Substitutions in a minibinder against CCN family member 3

The target is the IGFBP N-terminal domain of CCN family member 3 from Xenopus laevis.

Target sequence: QKCPSQCDQCPEEPPSCAPSVLLILDGCGCCPVCARQEGESCSHLNPCQEDKGLYCEFNADPRMETGTCMAL

Starting binder sequence: GRSFKRKVTLEGINYTIKFHEFDNPPSGIRALLLLSYKVDGKVKRRWYEVLKAEYDKGKVLLEIEVDGKILEFEVDPKVENKAKARVVN

In silico complex, binder last:
Amino acid sequence: QKCPSQCDQCPEEPPSCAPSVLLILDGCGCCPVCARQEGESCSHLNPCQEDKGLYCEFNADPRMETGTCMAL
Amino acid sequence: GRSFKRKVTLEGINYTIKFHEFDNPPSGIRALLLLSYKVDGKVKRRWYEVLKAEYDKGKVLLEIEVDGKILEFEVDPKVENKAKARVVN
């Protein structure tokens, strides 16, 4: 996935994250997003919450743009 | 969490700043500062992680890093629409 050429068009409001969900910058370090939780779809732009031991699993194909957040 | 908005001028550029403080887990982002300004008729908006937020003598001091420089914003709660800014480093 490609990052935007300029990081200056973020939304005027940050997202509202549920309790215990970490607010992070997206994978490009550009705009705030809520970290994805176990079983949710994920991508470079929408990473999993790593401090819960989650990682983004791409079905053995590194060219897939989305994966699923899996626990180790 | 708290939020507020102020107008500030720094180095000839007029910014609208928007502060958001979050009740997130301790390891997450606690506060963000949005900088909005116009360049060539286009509005630029980018969120920055607040690196430091302090209360000093009834005022809020906020620091962010922009392009390797530390910007400090001083917000007086009693002044509803304006704030002060300076380059620290």

All structures and binding effects described here are computed, and none has been measured.

1. What happens when the starting binder, the first reference, changes Leu32 to Tyr in strand 3, and Val43 to Leu and Arg45 to Ile in strand 4? This reference has no reliable placement on the target, so its contacts are unknown. The substitutions are predicted to be deleterious and are dropped. The variant cannot be placed reliably either, leaving no contacts to explain the result.

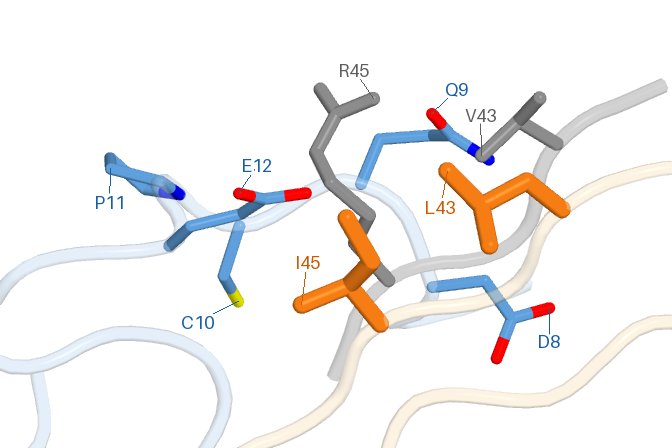
Arg45 to Ile and Val43 to Leu near target Asp8 through Glu12, with old side chains in gray, new ones in orange and target residues in blue. Dashes in these pictures mark polar contacts in a single prediction; the discussion ignores those that don't recur across predictions.

2. How does the binder respond to changing Pro25 to Leu in a loop and Leu33 to Ile in strand 3, both without known contacts? It is expected to be a far stronger binder and becomes the reference. A defined pose emerges in which binder Leu25 rests against target Leu23, while Ile33 makes no lasting contact. Leucine may supply both a hydrophobic contact and a less constrained backbone, although its effect is not separated from that of Ile33.

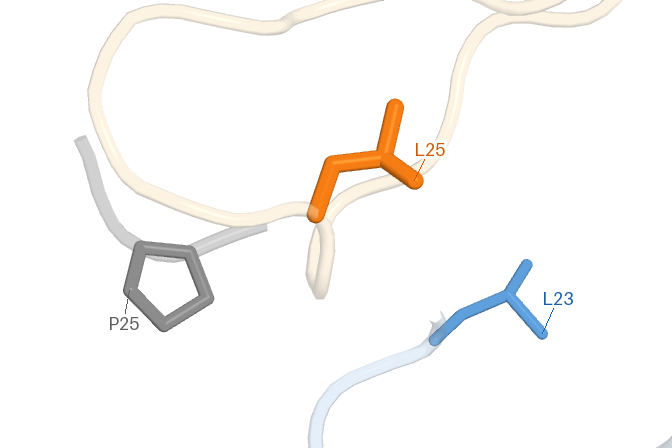
Pro25 to Leu beside target Leu23, with the old binder laid onto the new pose.

3. What follows from changing Lys18 to Arg in strand 2 and Trp47 to Tyr in strand 4? Binder Lys18 forms a salt bridge with target Glu13. Trp47 lies against target Cys10, Glu13, Pro14 and Pro32 and hydrogen-bonds to the backbones of Pro11 and Cys30. The pair is predicted to be deleterious. Arg18 keeps the bridge, and Tyr47 bonds to the target backbone from Pro11 to Glu13, but the Cys30 bond disappears and binder Leu25 leaves target Leu23. The smaller ring may seat the binder differently.

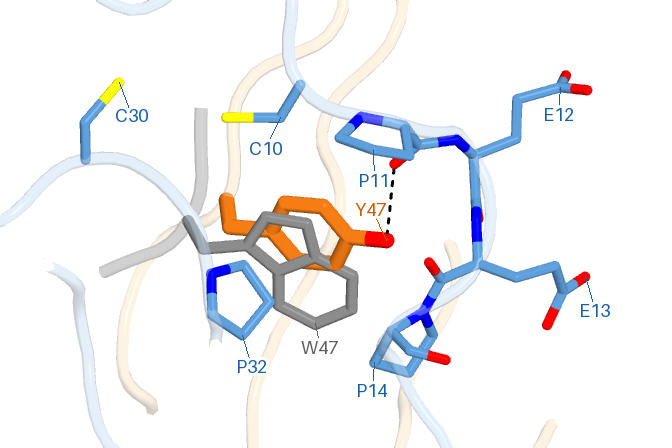
Trp47 to Tyr among target Cys10 through Pro14, Cys30 and Pro32.

4. What is the effect of changing Lys5 to Glu in strand 1 and Val79 to Thr in a loop, where neither holds a target contact? A much weaker binder is expected. The new residues also stay off the target, but the pose shifts and binder Phe22 loses target Pro14 and Leu23, which now meet binder His20 and Leu32, respectively. The cause is presumably indirect, perhaps involving the binder's charge or fold.

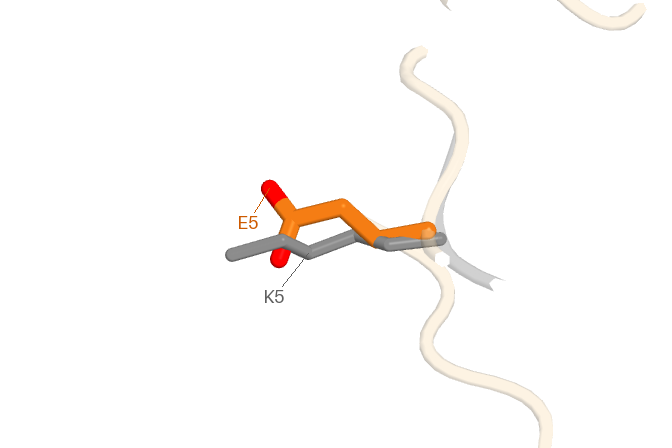
Lys5 to Glu, with the old binder laid onto the new pose and no target residue close enough to draw.

5. How does the design fare with Arg6 to Met in strand 1, plus Phe19 to Tyr and His20 to Phe in strand 2? None of the original residues consistently touches the target. The combination is predicted to be deleterious. Phe20 reaches target Pro14, but in a shifted pose where binder Phe22 loses that proline and Asn24 loses its hydrogen bonds to target Val21 and Leu23. The new ring may compete with Phe22 for the same surface.

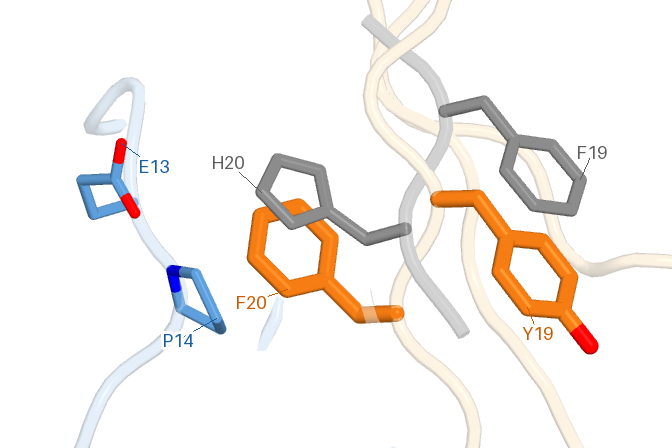
His20 to Phe and Phe19 to Tyr with target Glu13 and Pro14.

6. What if the binder changes Phe22 to Tyr and Trp47 to Ile? Loop residue Phe22 covers target Pro14 and Leu23, while Trp47 has its packing and backbone bonds around target Cys10, Pro14 and Pro32. The predicted effect is strongly deleterious, and no dependable pose remains. Isoleucine lacks the broad face and ring NH of tryptophan, and tyrosine brings a hydroxyl to a nonpolar patch, so either could be responsible.

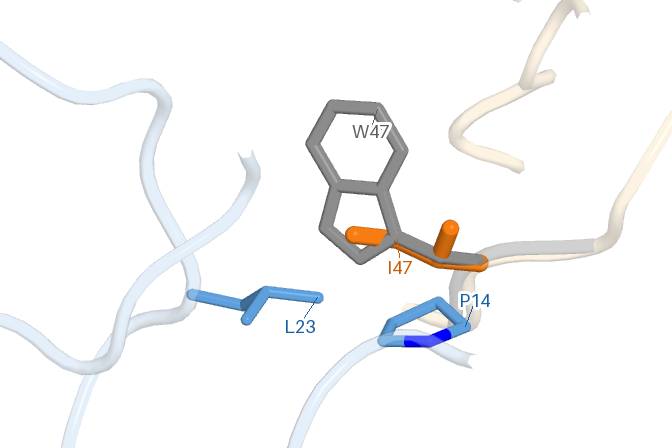
Trp47 to Ile with target Pro14 and Leu23, the old binder laid onto the new pose.

7. What comes of changing Asn24 to Ile and Trp47 to Phe? In the binder's loop, Asn24 hydrogen-bonds to the backbones of target Val21 and Leu23, while Trp47 sits among target Cys10, Pro14 and Pro32 and bonds to Pro11. This variant is expected to bind far more weakly, and its position on the target becomes uncertain. Neither new side chain can donate a hydrogen bond, which suggests that hydrophobic bulk is insufficient at one or both sites.

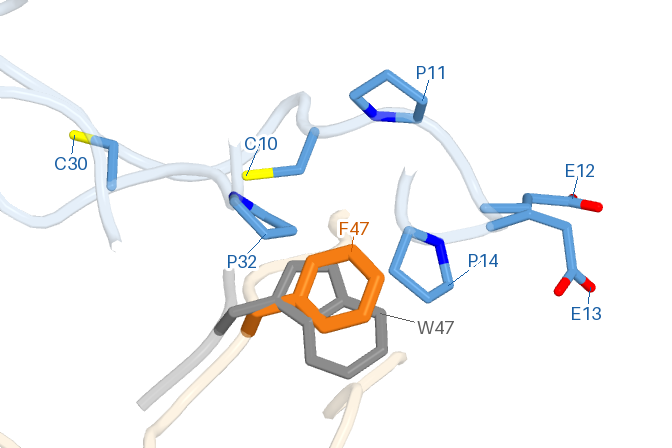
Trp47 to Phe among target Cys10 through Pro14, Cys30 and Pro32.

8. What happens on changing Leu51 to Thr in strand 4 and Glu65 to Thr in strand 5, neither in regular contact with the target? The pair is predicted to be beneficial and enters the reference. Thr65 grazes target Gln6 and binder Leu32 gains target Leu23, while the Lys18 bridge to target Glu13 and hydrogen bonds to target Gln9 and Gly29 are lost. Threonine suits β-strands and may steady the sheet, but the contacts offer no clear explanation.

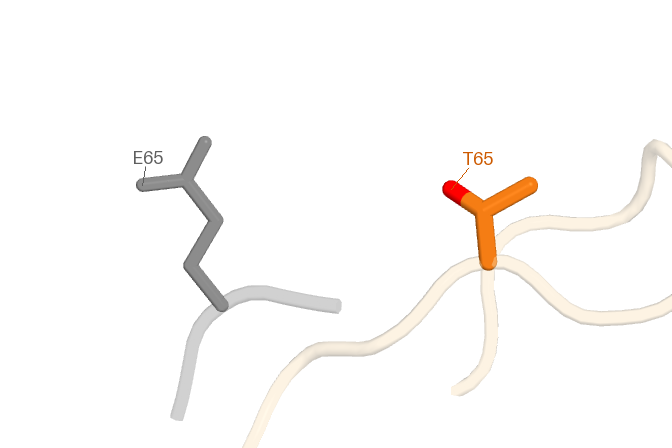
Glu65 to Thr, with the old binder laid onto the new pose and no target residue within drawing range.

9. How does the reference respond to Leu25 to Pro together with Lys44 to Arg? Binder Leu25 touches target Leu23, and Lys44 in strand 4 leans on target Asp8. The result is expected to be a far weaker binder, with no trustworthy pose. Proline also occupies position 25 in the poorly placed starting design, making it the likelier cause, though Arg44 may contribute.

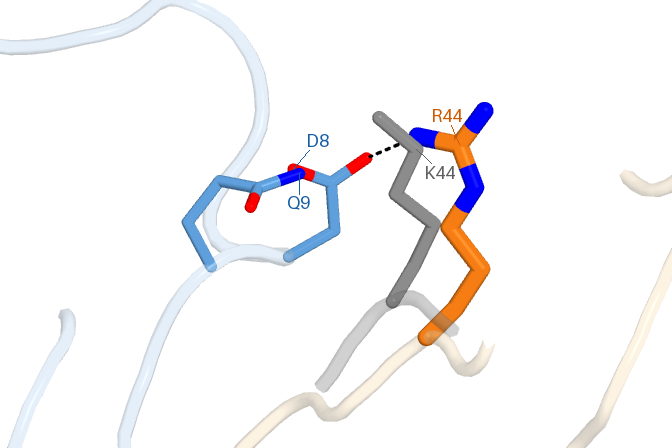
Lys44 to Arg beside target Asp8 and Gln9.

10. What does changing Arg46 to Tyr and Thr65 to Ser do? Arg46 in strand 4 lies against target Cys7, and Thr65 brushes target Gln6. These substitutions are predicted to be deleterious. Tyr46 covers target Cys7 and Asp8, and Ser65 hydrogen-bonds to Gln6, but binder Arg45 loses its backbone pairing with target Gln9 and Cys10. The added contacts may come at the cost of alignment between the two main chains.

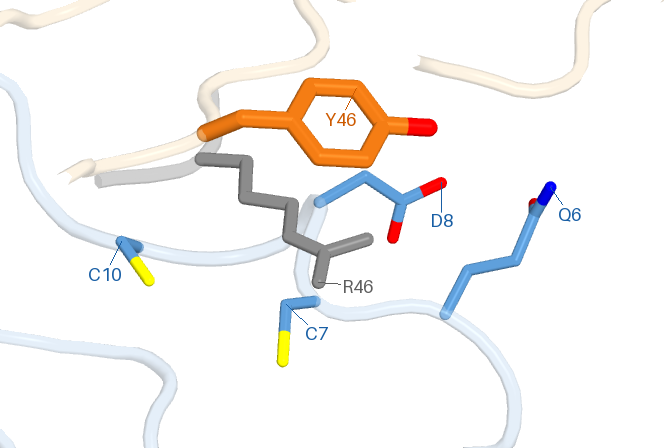
Arg46 to Tyr with target Gln6, Cys7, Asp8 and Cys10.

11. What results from Tyr48 to Phe and Glu49 to Asp in strand 4, with Asp76 to Asn in strand 6? Of these, only Glu49 has a steady partner, target Leu25. Binding is predicted to be much weaker. Asp49 keeps that partner and Phe48 just reaches it, but binder Asn24 and Leu25 lose their contacts with target Val21 and Leu23. The shorter aspartate might pull the binder out of position, though the substitutions are not tested separately.

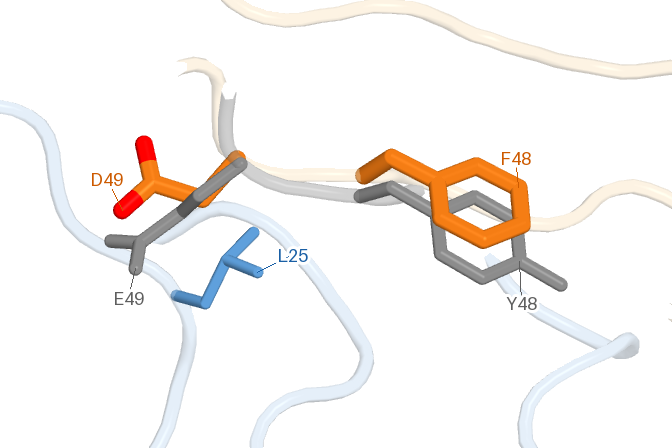
Glu49 to Asp and Tyr48 to Phe beside target Leu25.

12. What if Leu25 to Pro is combined with Glu49 to Pro? In the reference, these binder residues meet target Leu23 and Leu25, respectively. The pair is predicted to be highly deleterious, and the binder again lacks a credible placement. This fits the earlier designs carrying Pro25, but Pro49 could also disrupt strand 4 because proline has no backbone NH for sheet bonding.

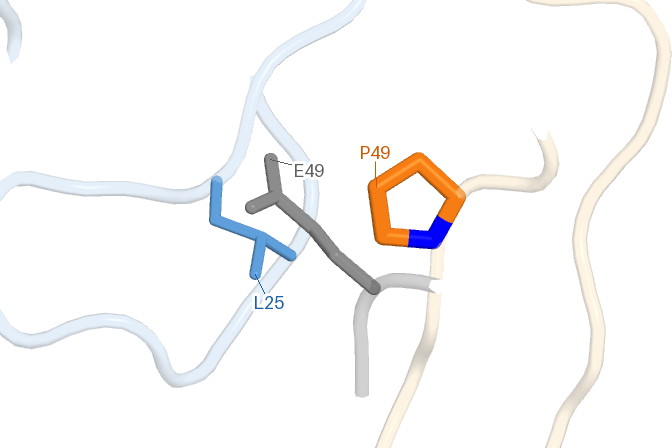
Glu49 to Pro beside target Leu25.

13. How do Tyr48 to Phe and, near the binder's C terminus, Val88 to Ile affect the design? Neither original residue keeps a target contact. The predicted effect is about neutral, so the reference stays. The new residues make no persistent contact either, and the hydroxyl of Tyr48 appears dispensable.

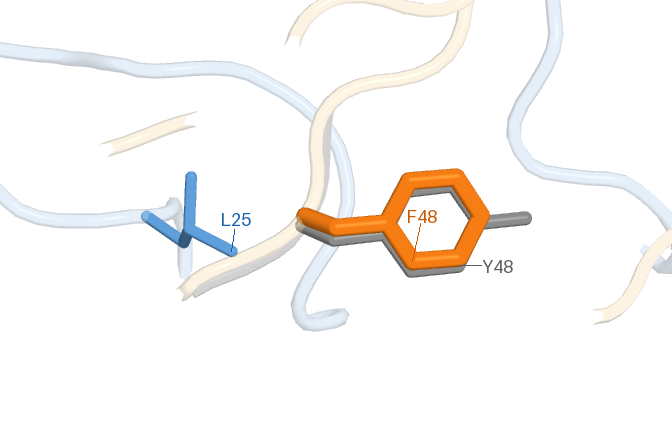
Tyr48 to Phe with target Leu25.

14. What follows from Pro26 to Met and Arg46 to Trp? Binder loop residue Pro26 nestles against target Leu22 and Ile24, and Arg46 against target Cys7. A weaker binder is expected. Met26 retains both partners and Trp46 spreads across target Gln6, Cys7 and Asp8, yet binder Arg45 loses its backbone bonds to target Gln9 and Cys10. The parallel with step 10 suggests that an aromatic ring at position 46 disturbs the neighboring backbone pairing.

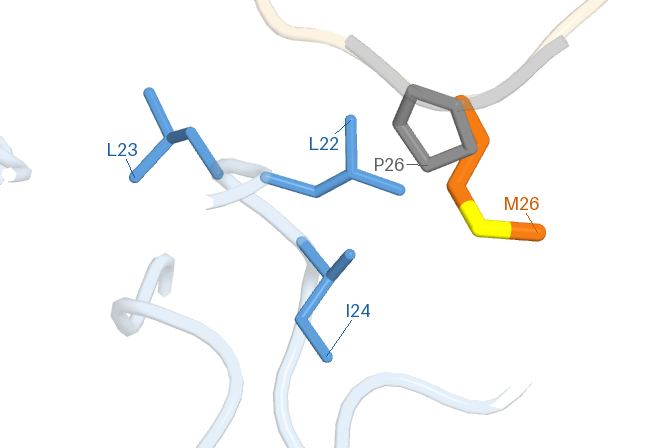
Pro26 to Met with target Leu22, Leu23 and Ile24.

15. What happens when Tyr48 to Phe comes with Ile70 to Thr in strand 6, both at sites without a stable target contact? The pair is predicted to be roughly neutral and is not carried forward. Neither replacement engages the target. With Phe48 tolerated here and in step 13, the loss in step 11 more likely involves Asp49, Asn76 or the combination.

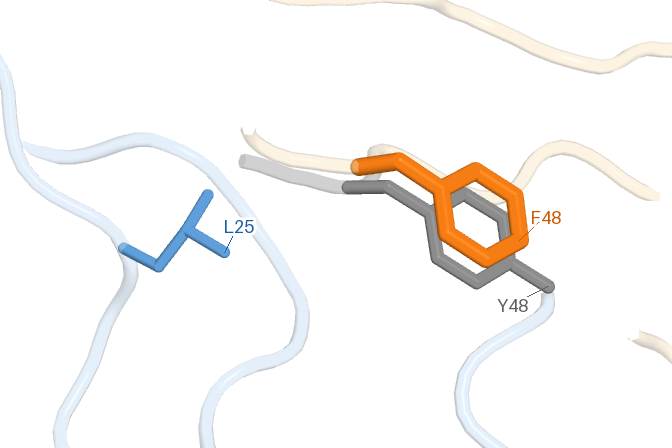
Tyr48 to Phe shown alongside target Leu25.

16. What is the effect of Leu25 to Met, Tyr37 to His and Glu49 to Met? Binder Leu25 contacts target Leu23, Tyr37 in strand 3 skims target Asp8, and Glu49 contacts target Leu25. The set is predicted to be strongly deleterious. Met49 adds target Ile24, but Met25 only grazes target Leu22 and Leu23, His37 has no lasting partner, and binder Arg45 loses its pairing with target Gln9 and Cys10. Loosening both the loop and strand 4 probably outweighs the added packing.

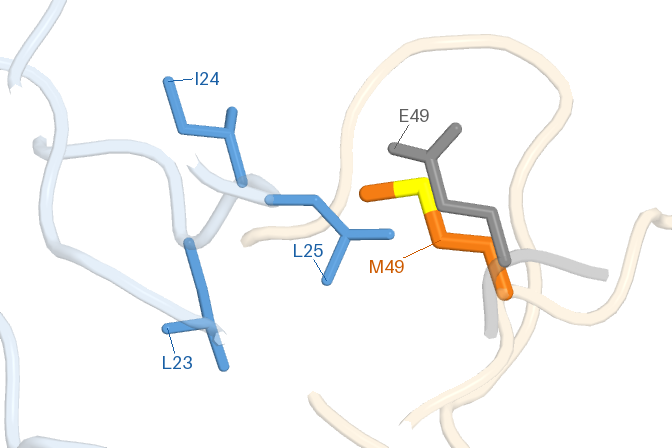
Glu49 to Met with target Leu23, Ile24 and Leu25.

17. How does the binder fare with Asn24 to Leu and Trp47 to Val? Asn24 bonds to the backbones of target Val21 and Leu23, while Trp47 covers target Cys10, Pro14 and Pro32 and bonds to Pro11. It is expected to be a far weaker binder, and no reliable pose survives. As in step 7, both side chains lose their hydrogen-bond donors, and valine probably leaves much of the tryptophan's site empty.

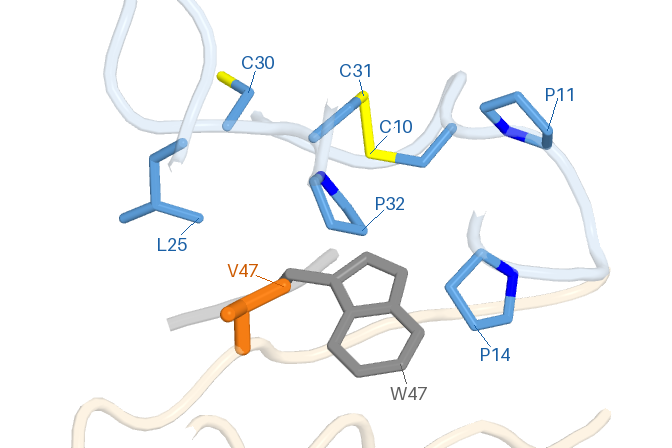
Trp47 to Val with target residues including Cys10, Pro11, Pro14, Cys30 and Pro32.

18. What comes of Gly28 to Ser in a loop, Val39 to Lys in strand 3 and Asp56 to Glu in helix 1? None of these binder positions holds a target contact. The set is predicted to be slightly beneficial and joins the reference. The replacements also lack steady contacts, so the small gain may arise within the binder, for example because glutamate favors a helix more than aspartate does.

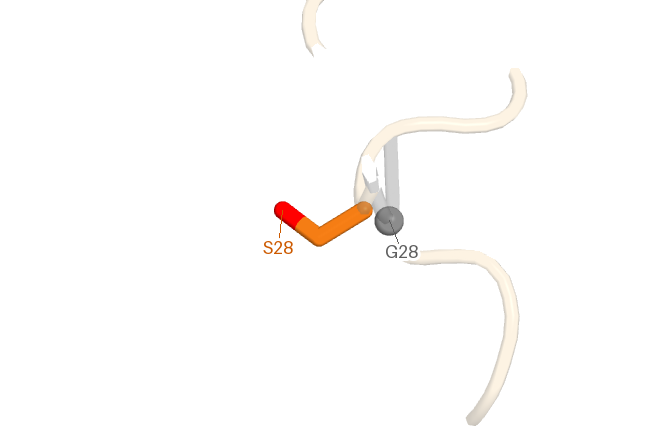
Gly28 to Ser, with no target residue near enough to draw.

19. What if the binder changes His20 to Phe and, in a loop, Asp67 to Lys, where neither steadily touches the target? The pair is predicted to be deleterious. Both new residues remain unengaged, so Phe20 does not repeat its contact from step 5. Binder Tyr37 gains a hydrogen bond to target Asp8, and target Glu12 trades packing with binder Leu34 for a salt bridge with Arg45. These changes do not clearly explain the result.

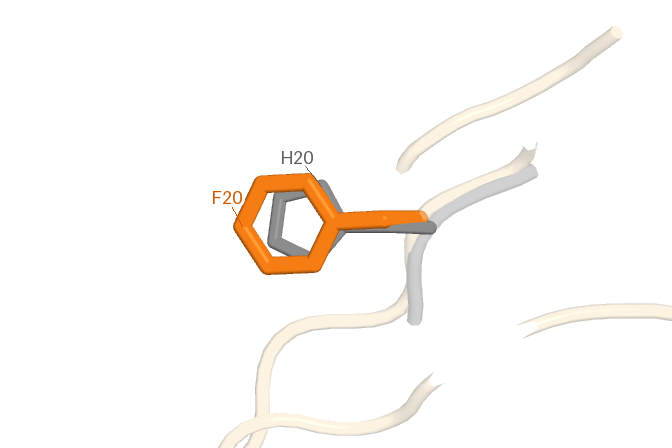
His20 to Phe, with no target residue close enough to show.

The best design overall is the reference from step 18, which is expected to be a far stronger binder than the start and has a confidently modelled interface. It carries Pro25 to Leu and Leu33 to Ile from step 2, Leu51 to Thr and Glu65 to Thr from step 8, and Gly28 to Ser, Val39 to Lys and Asp56 to Glu from step 18.

Final binder sequence: GRSFKRKVTLEGINYTIKFHEFDNLPSSIRALILLSYKKDGKVKRRWYEVTKAEYEKGKVLLEITVDGKILEFEVDPKVENKAKARVVN

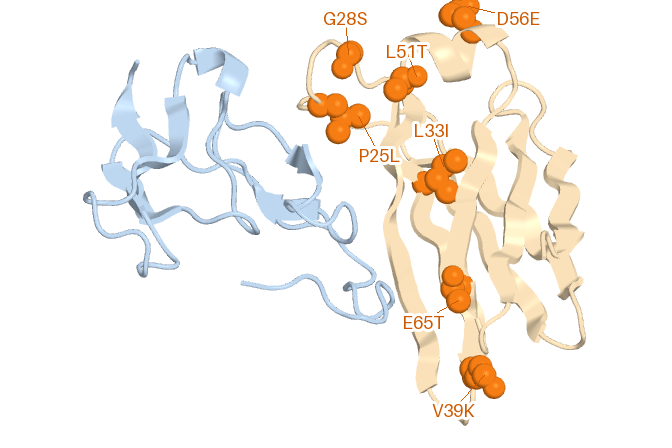
The whole final complex, with the target in pale blue, the binder in pale orange and side chains that differ from the start as orange spheres.

The predictions favor a binder that holds this target with both a strand and a loop. In strand 4, Arg45 pairs its backbone with target Asp8 through Cys10, flanked by the long side chains of Lys44 on target Asp8 and Arg46 on target Cys7. Position 47 appears to need tryptophan, whose broad ring covers target Cys10, Pro14 and Pro32 and can donate a hydrogen bond. Nearby, binder Glu49 rests on target Leu25, while binder Lys18 and Leu34 meet target Glu12 through a salt bridge and packing, respectively.

In the loop, the favored pattern is a polar Asn24 bonding to the target backbone, with nonpolar Phe22, Leu25 and Pro26 covering target Pro14 and Leu22 through Ile24, helped by binder Leu32. The predictions argue against proline at binder position 25, aromatic rings at 46, aliphatic residues at 24 and smaller residues at 47, although each is seen only alongside other substitutions. Above all, they favor preserving the backbone hydrogen bonds over adding side-chain contacts at their expense.